# A nanobody against a Rhodobacterales antibiotic biosynthesis monooxygenase

The nanobody covers a largely helical stretch of this monooxygenase, the loop that follows it, and parts of a nearby strand and other segments. The surface mixes nonpolar patches with charged side chains.

Target: MIVRIWQGWTTHENADAYEHLLTTKIIPAILAKEIPGLLDVEVFRRETEDETEFMTKYSFDKMDSVKLMAGGDPEKSFVPEEAQRVLKRFETFARHFEKKY

Starting nanobody: QVQLVESGGGLVQPGGSLRLSCAASGSDPKLNLMGWYRQAPGKQRELVAHITRRGLTFYADSVKGRFTISRDNAKNTVYLQMNSLKPEDTAVYYCNEYTVDDGVLFMPNIDIYVSWGQGTQVTVSS

All structures and binding outcomes here are computed, not measured. Numbering is sequential along each chain, not an antibody scheme. Swaps are always in the binder, and each variant is compared with the template, the best design so far.

## p.Arg54His and p.Asn109Gly

Computed against the starting template, this pair is negative for binding. In CDR2, Arg54 forms a salt bridge with target Glu34, which the shorter, mostly neutral histidine only grazes. In CDR3, position 109 loses its backbone hydrogen bond to target Lys33, and binder Met107 loses contact with target Met69. Either swap could be responsible.

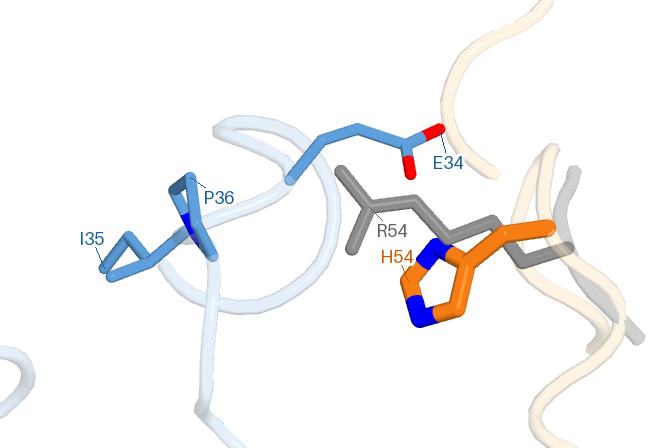
p.Arg54His near target Glu34, Ile35 and Pro36, with the old side chain gray, the new one orange and target residues blue. The close-ups each come from a single predicted structure, whose polar contacts are dashed; a bond that most other predictions lack is treated as absent in the text.

## p.Leu105Tyr

With p.Leu105Tyr, the binder likely ranks alongside the template, which stays. Leu105 in CDR3 lies against target Lys33, Ile35 and Leu68. Tyrosine keeps these contacts and reaches Pro36, so the site seems to accept a ring without rewarding it.

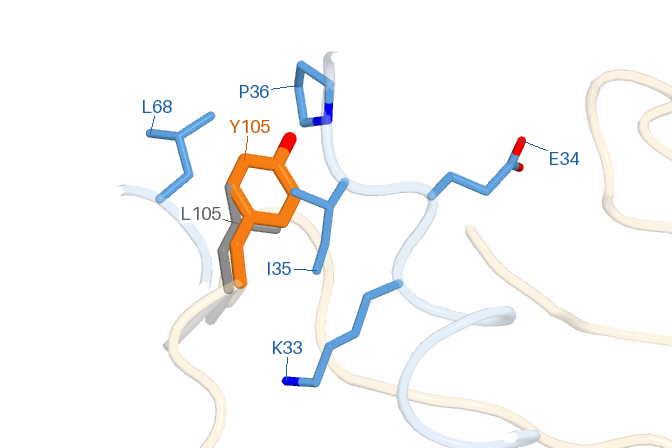
p.Leu105Tyr with target Lys33, Glu34, Ile35, Pro36 and Leu68.

## p.Arg53Tyr

The p.Arg53Tyr variant is predicted to lose affinity. Arg53 in CDR2 hydrogen-bonds to target Glu34 through its backbone, which tyrosine could also do in principle. The variant has no reliable placement on the target, so contacts cannot explain the loss.

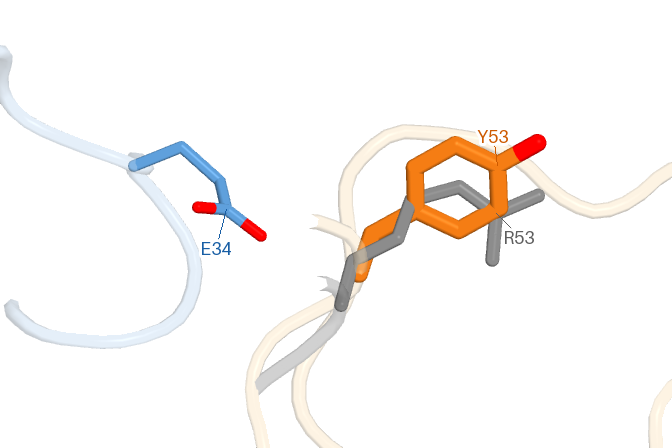
p.Arg53Tyr beside target Glu34.

## p.Leu33Phe and p.Arg53Ile

Once these swaps are made, the modelled interaction is severely undermined. Binder Leu33, in CDR1, rests on target Pro28, Leu31 and Ala32. A rigid ring may crowd that patch, but Arg53 changes too, and the pose is too uncertain to assign a cause.

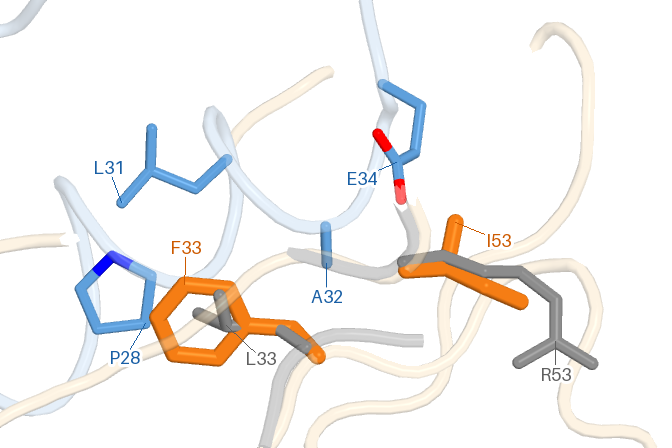
p.Leu33Phe and p.Arg53Ile, laid onto the template's pose, with target Pro28, Leu31, Ala32 and Glu34.

## p.Arg53Leu and p.Asn109Asp

This pair is computed to bind more weakly. Leu53 keeps the backbone bond to target Glu34. Asp109 loses the bond to target Lys33 and only brushes Glu81, a like charge. As in the variant with glycine at 109, binder Met107 parts from target Met69, hinting that Asn109 helps shape CDR3.

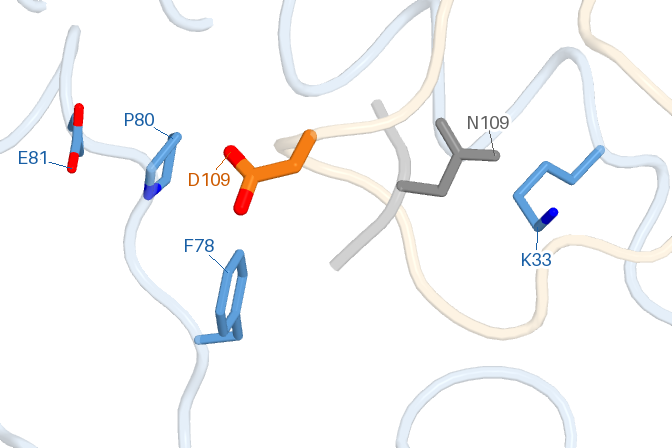
p.Asn109Asp with target Lys33, Phe78, Pro80 and Glu81.

## p.Leu31Ile and p.Asn109Leu

The binder with these swaps is expected to underperform the template. In CDR1, Ile31 gives up leucine's contact with target Glu34. Leu109 meets target Ile26 instead of bonding to Lys33, and the backbone bond between binder Met107 and target Met69 goes again. The recurring damage points toward position 109, though it never changes alone.

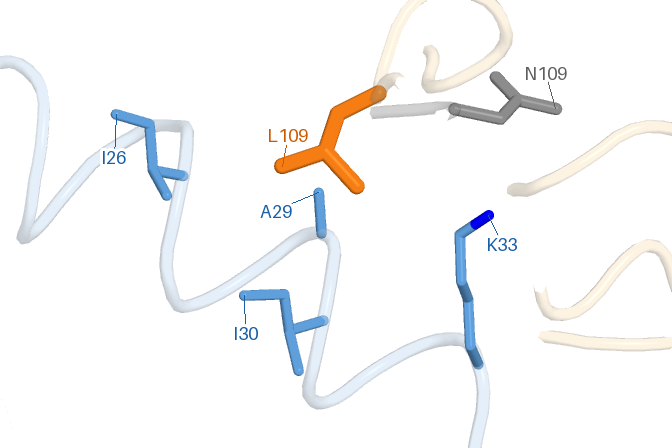
p.Asn109Leu with target Ile26, Ala29, Ile30 and Lys33.

## p.Phe106Ser and p.Pro108Gln

Computed against the template, this CDR3 pair is positive for binding and becomes the new template. Ser106 keeps the backbone bond to target Lys33 but sheds phenylalanine's contacts with Ala70 and Gly71. Gln108 touches target Phe78, as proline does. The contacts do not explain the gain, though removing proline may let the loop settle more comfortably.

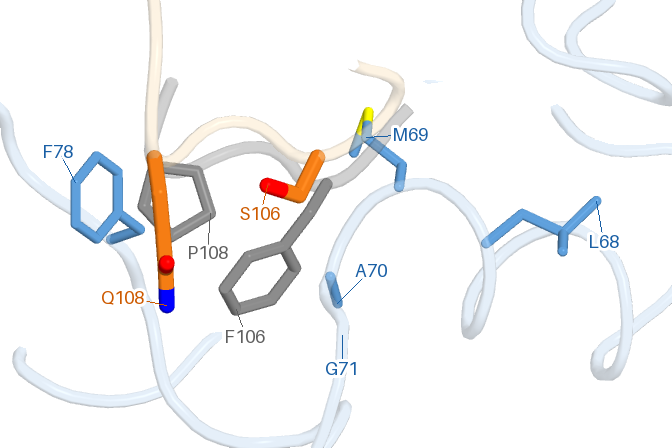
p.Phe106Ser and p.Pro108Gln with target Leu68, Met69, Ala70, Gly71 and Phe78.

## p.Leu33Met and p.Ile110Val

With these swaps, the design likely ranks far below the template as a binder. Met33 retains leucine's partners. In CDR3, Ile110 spans target Ile26, Ala29 and Pro80, whereas the shorter valine scarcely reaches Ala29. Binder Arg54 also loses its salt bridge to target Glu34, suggesting a disturbance beyond the swapped sites.

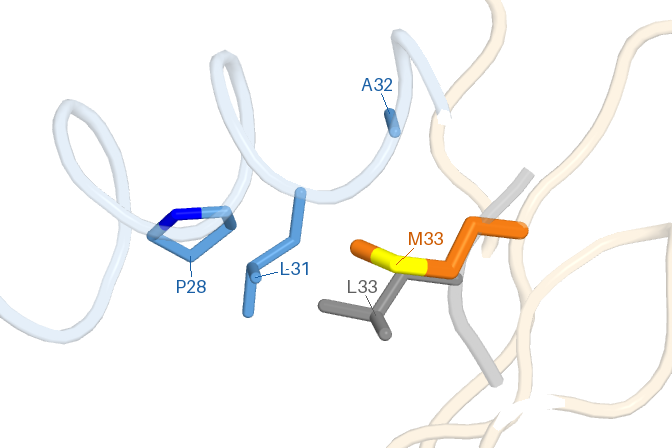
p.Leu33Met with target Pro28, Leu31 and Ala32.

## p.Leu33Lys and p.Arg54Lys

This variant is predicted to lose much of its affinity. Lysine at 33 would put a charge on a nonpolar patch. At 54 it keeps the charge but lacks arginine's broad hydrogen-bonding group, in a position that engages target Glu34 and the Ile35 backbone. No dependable pose emerges, so both explanations are tentative.

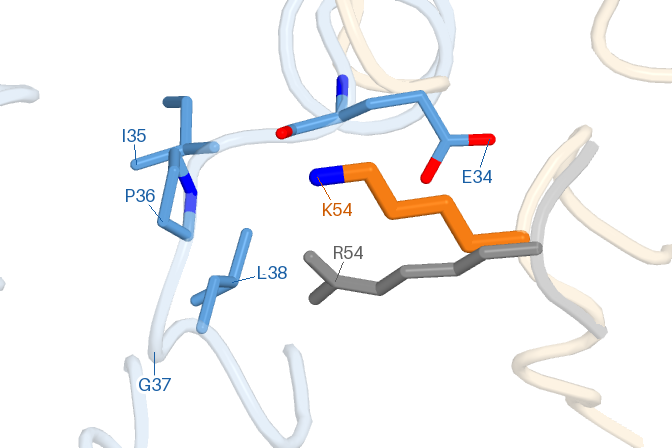
p.Arg54Lys, laid onto the template's pose, with the target loop from Glu34 to Leu38.

## p.Leu31Asp and p.Leu105Ser

Once these swaps are made, the predicted interaction is weakened, although the contacts hardly change. Asp31 still meets target Lys33 and Glu34, and Ser105 skims the same residues as leucine does in this template. Repulsion from target Glu34 or reduced nonpolar cover near target Ile35 and Leu68 could be the cause.

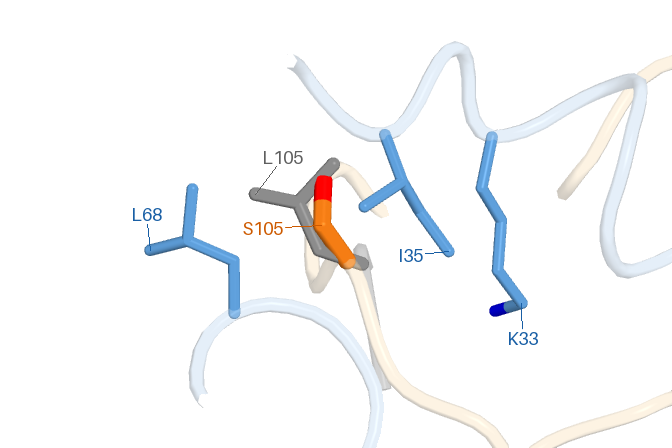
p.Leu105Ser with target Lys33, Ile35 and Leu68.

## p.Thr52Lys and p.Ile112Gln

This pair is computed to bind far more weakly. Thr52 in CDR2 sits against target Leu31, and Ile112 in CDR3 against target Lys25 and Ala29. Longer, more polar side chains may suit these packing sites poorly, but the model cannot place the variant with confidence.

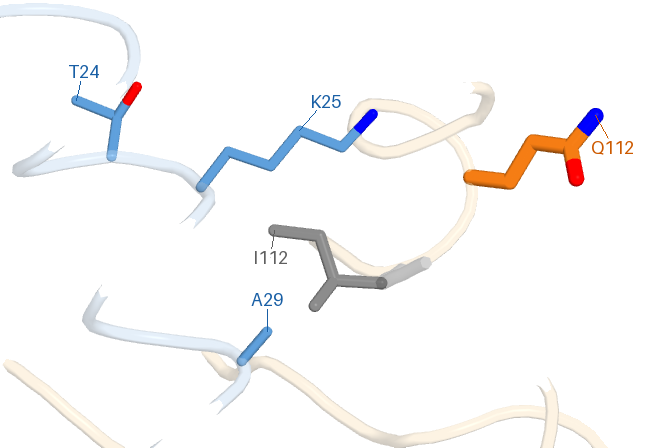
p.Ile112Gln, laid onto the template's pose, with target Thr24, Lys25 and Ala29.

## p.Leu31Arg

The binder with p.Leu31Arg is predicted to outbind the template and replaces it. Leucine simply leans on target Lys33 and Glu34, whereas arginine hydrogen-bonds to the Lys33 backbone. Neighboring binder Asn32 gains a backbone bond to target Ala32. A long, positive hydrogen-bond donor plausibly suits the exposed carbonyls at this helix end, an advantage neither isoleucine nor aspartate offers.

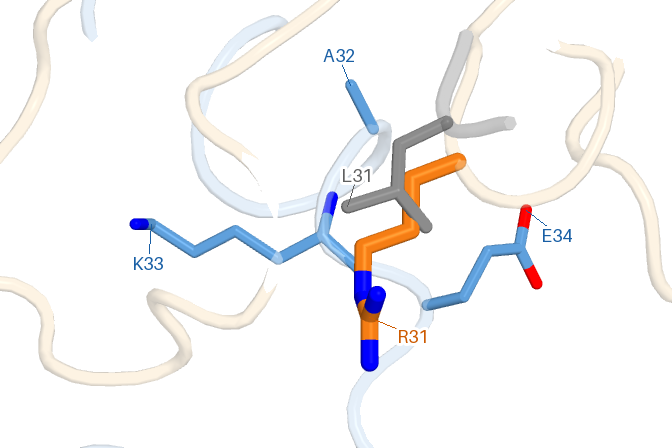
p.Leu31Arg with target Ala32, Lys33 and Glu34.

## p.Ile110Gly

Computed against the new template, p.Ile110Gly is negative for binding. Isoleucine covers target Ala29 and Pro80, while glycine makes no lasting contact. Binder Val100 and Ile112 also lose contacts with the helix. Together with the valine variant, this suggests that position 110 needs nonpolar bulk.

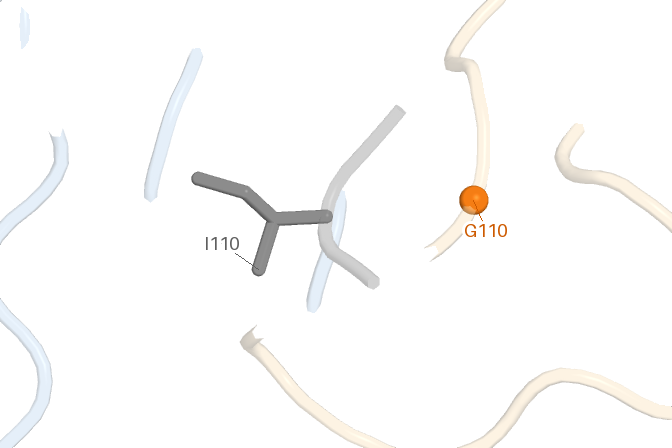
p.Ile110Gly, with the old binder laid onto the new pose and no target residue close enough to draw.

## p.Asn32Trp and p.Arg54His

With these swaps, the design likely ranks far below the template as a binder. Bulky Trp32 in CDR1 loses the backbone bond to target Ala32, and binder Arg31 lets go of target Lys33. His54 hydrogen-bonds to target Glu34, but without arginine's salt bridge or its bonds to the Ile35 and Leu38 backbone. Both CDR1 and CDR2 thus lose polar anchors.

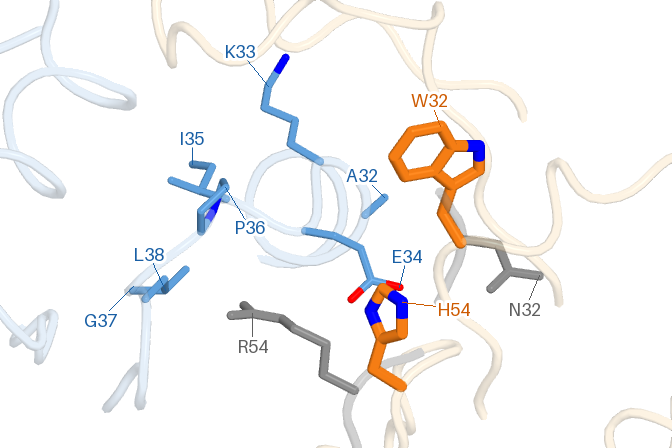
p.Arg54His and p.Asn32Trp with the target stretch from Ala32 to Leu38.

## p.Ile112Leu

The p.Ile112Leu variant is expected to keep the affinity of the template, which stays. Both isomers rest on target Lys25, Pro28 and Ala29, so their difference in branching seems unimportant here.

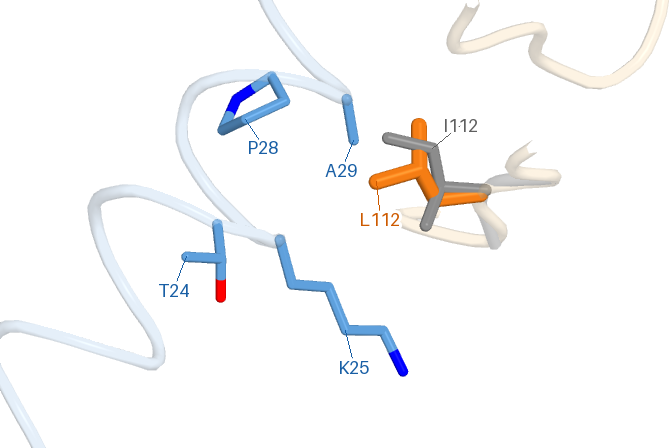
p.Ile112Leu with target Thr24, Lys25, Pro28 and Ala29.

## p.His50Leu and p.Val104Asp

Once these swaps are made, the modelled interaction is greatly strengthened, and both are kept. In CDR2, His50 only grazes target Pro28, whereas Leu50 makes a nonpolar contact with target Leu31. In CDR3, Asp104 retains the backbone bond to target Lys33 and may complement its charge. Framework Tyr37 gains contacts with target Thr23 and Thr24, although binder Asn32 loses its bond to target Ala32. Neither swap can be credited alone.

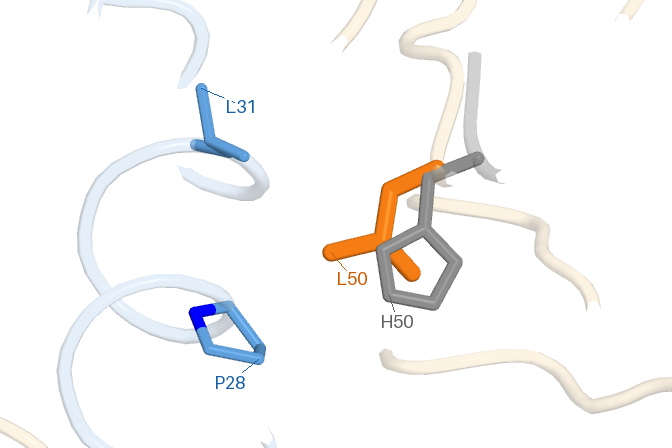
p.His50Leu with target Pro28 and Leu31.

## The resulting design

The best design carries p.Leu31Arg, p.His50Leu, p.Val104Asp, p.Phe106Ser and p.Pro108Gln. It is predicted to bind far better than the starting nanobody, with a confidently modelled interface.

Final nanobody: QVQLVESGGGLVQPGGSLRLSCAASGSDPKRNLMGWYRQAPGKQRELVALITRRGLTFYADSVKGRFTISRDNAKNTVYLQMNSLKPEDTAVYYCNEYTVDDGDLSMQNIDIYVSWGQGTQVTVSS

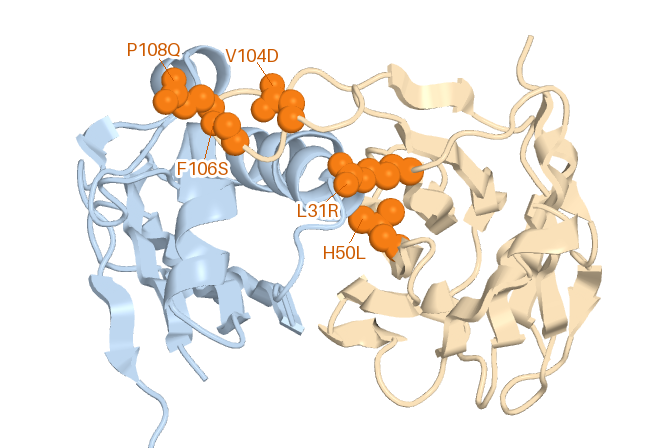
The whole final complex, with the target pale blue, the binder pale orange and side chains that differ from the start as orange spheres.

## What this target wants

The predictions favor nonpolar cover along the target helix. Binder Leu33 and Leu50 meet the patch around target Leu31, flanked by Thr52 and Phe58. Binder Ile110 and either isoleucine or leucine at 112 cover target Ala29, while leucine or tyrosine serves at 105.

Around the helix end, they favor polar anchors. Binder Arg54 pairs with target Glu34, and the backbone at binder positions 104, 106 and 109 holds target Lys33. Arginine at binder position 31 helps on its own, although its bond is not evident in the final model. Ser106 with Gln108, and Leu50 with Asp104, are supported only as pairs.

The predictions argue against glycine at binder position 110 and tyrosine at 53. Replacing binder Leu33, Arg54 or Asn109 is also best avoided: every such variant fares worse, though always with a second swap present.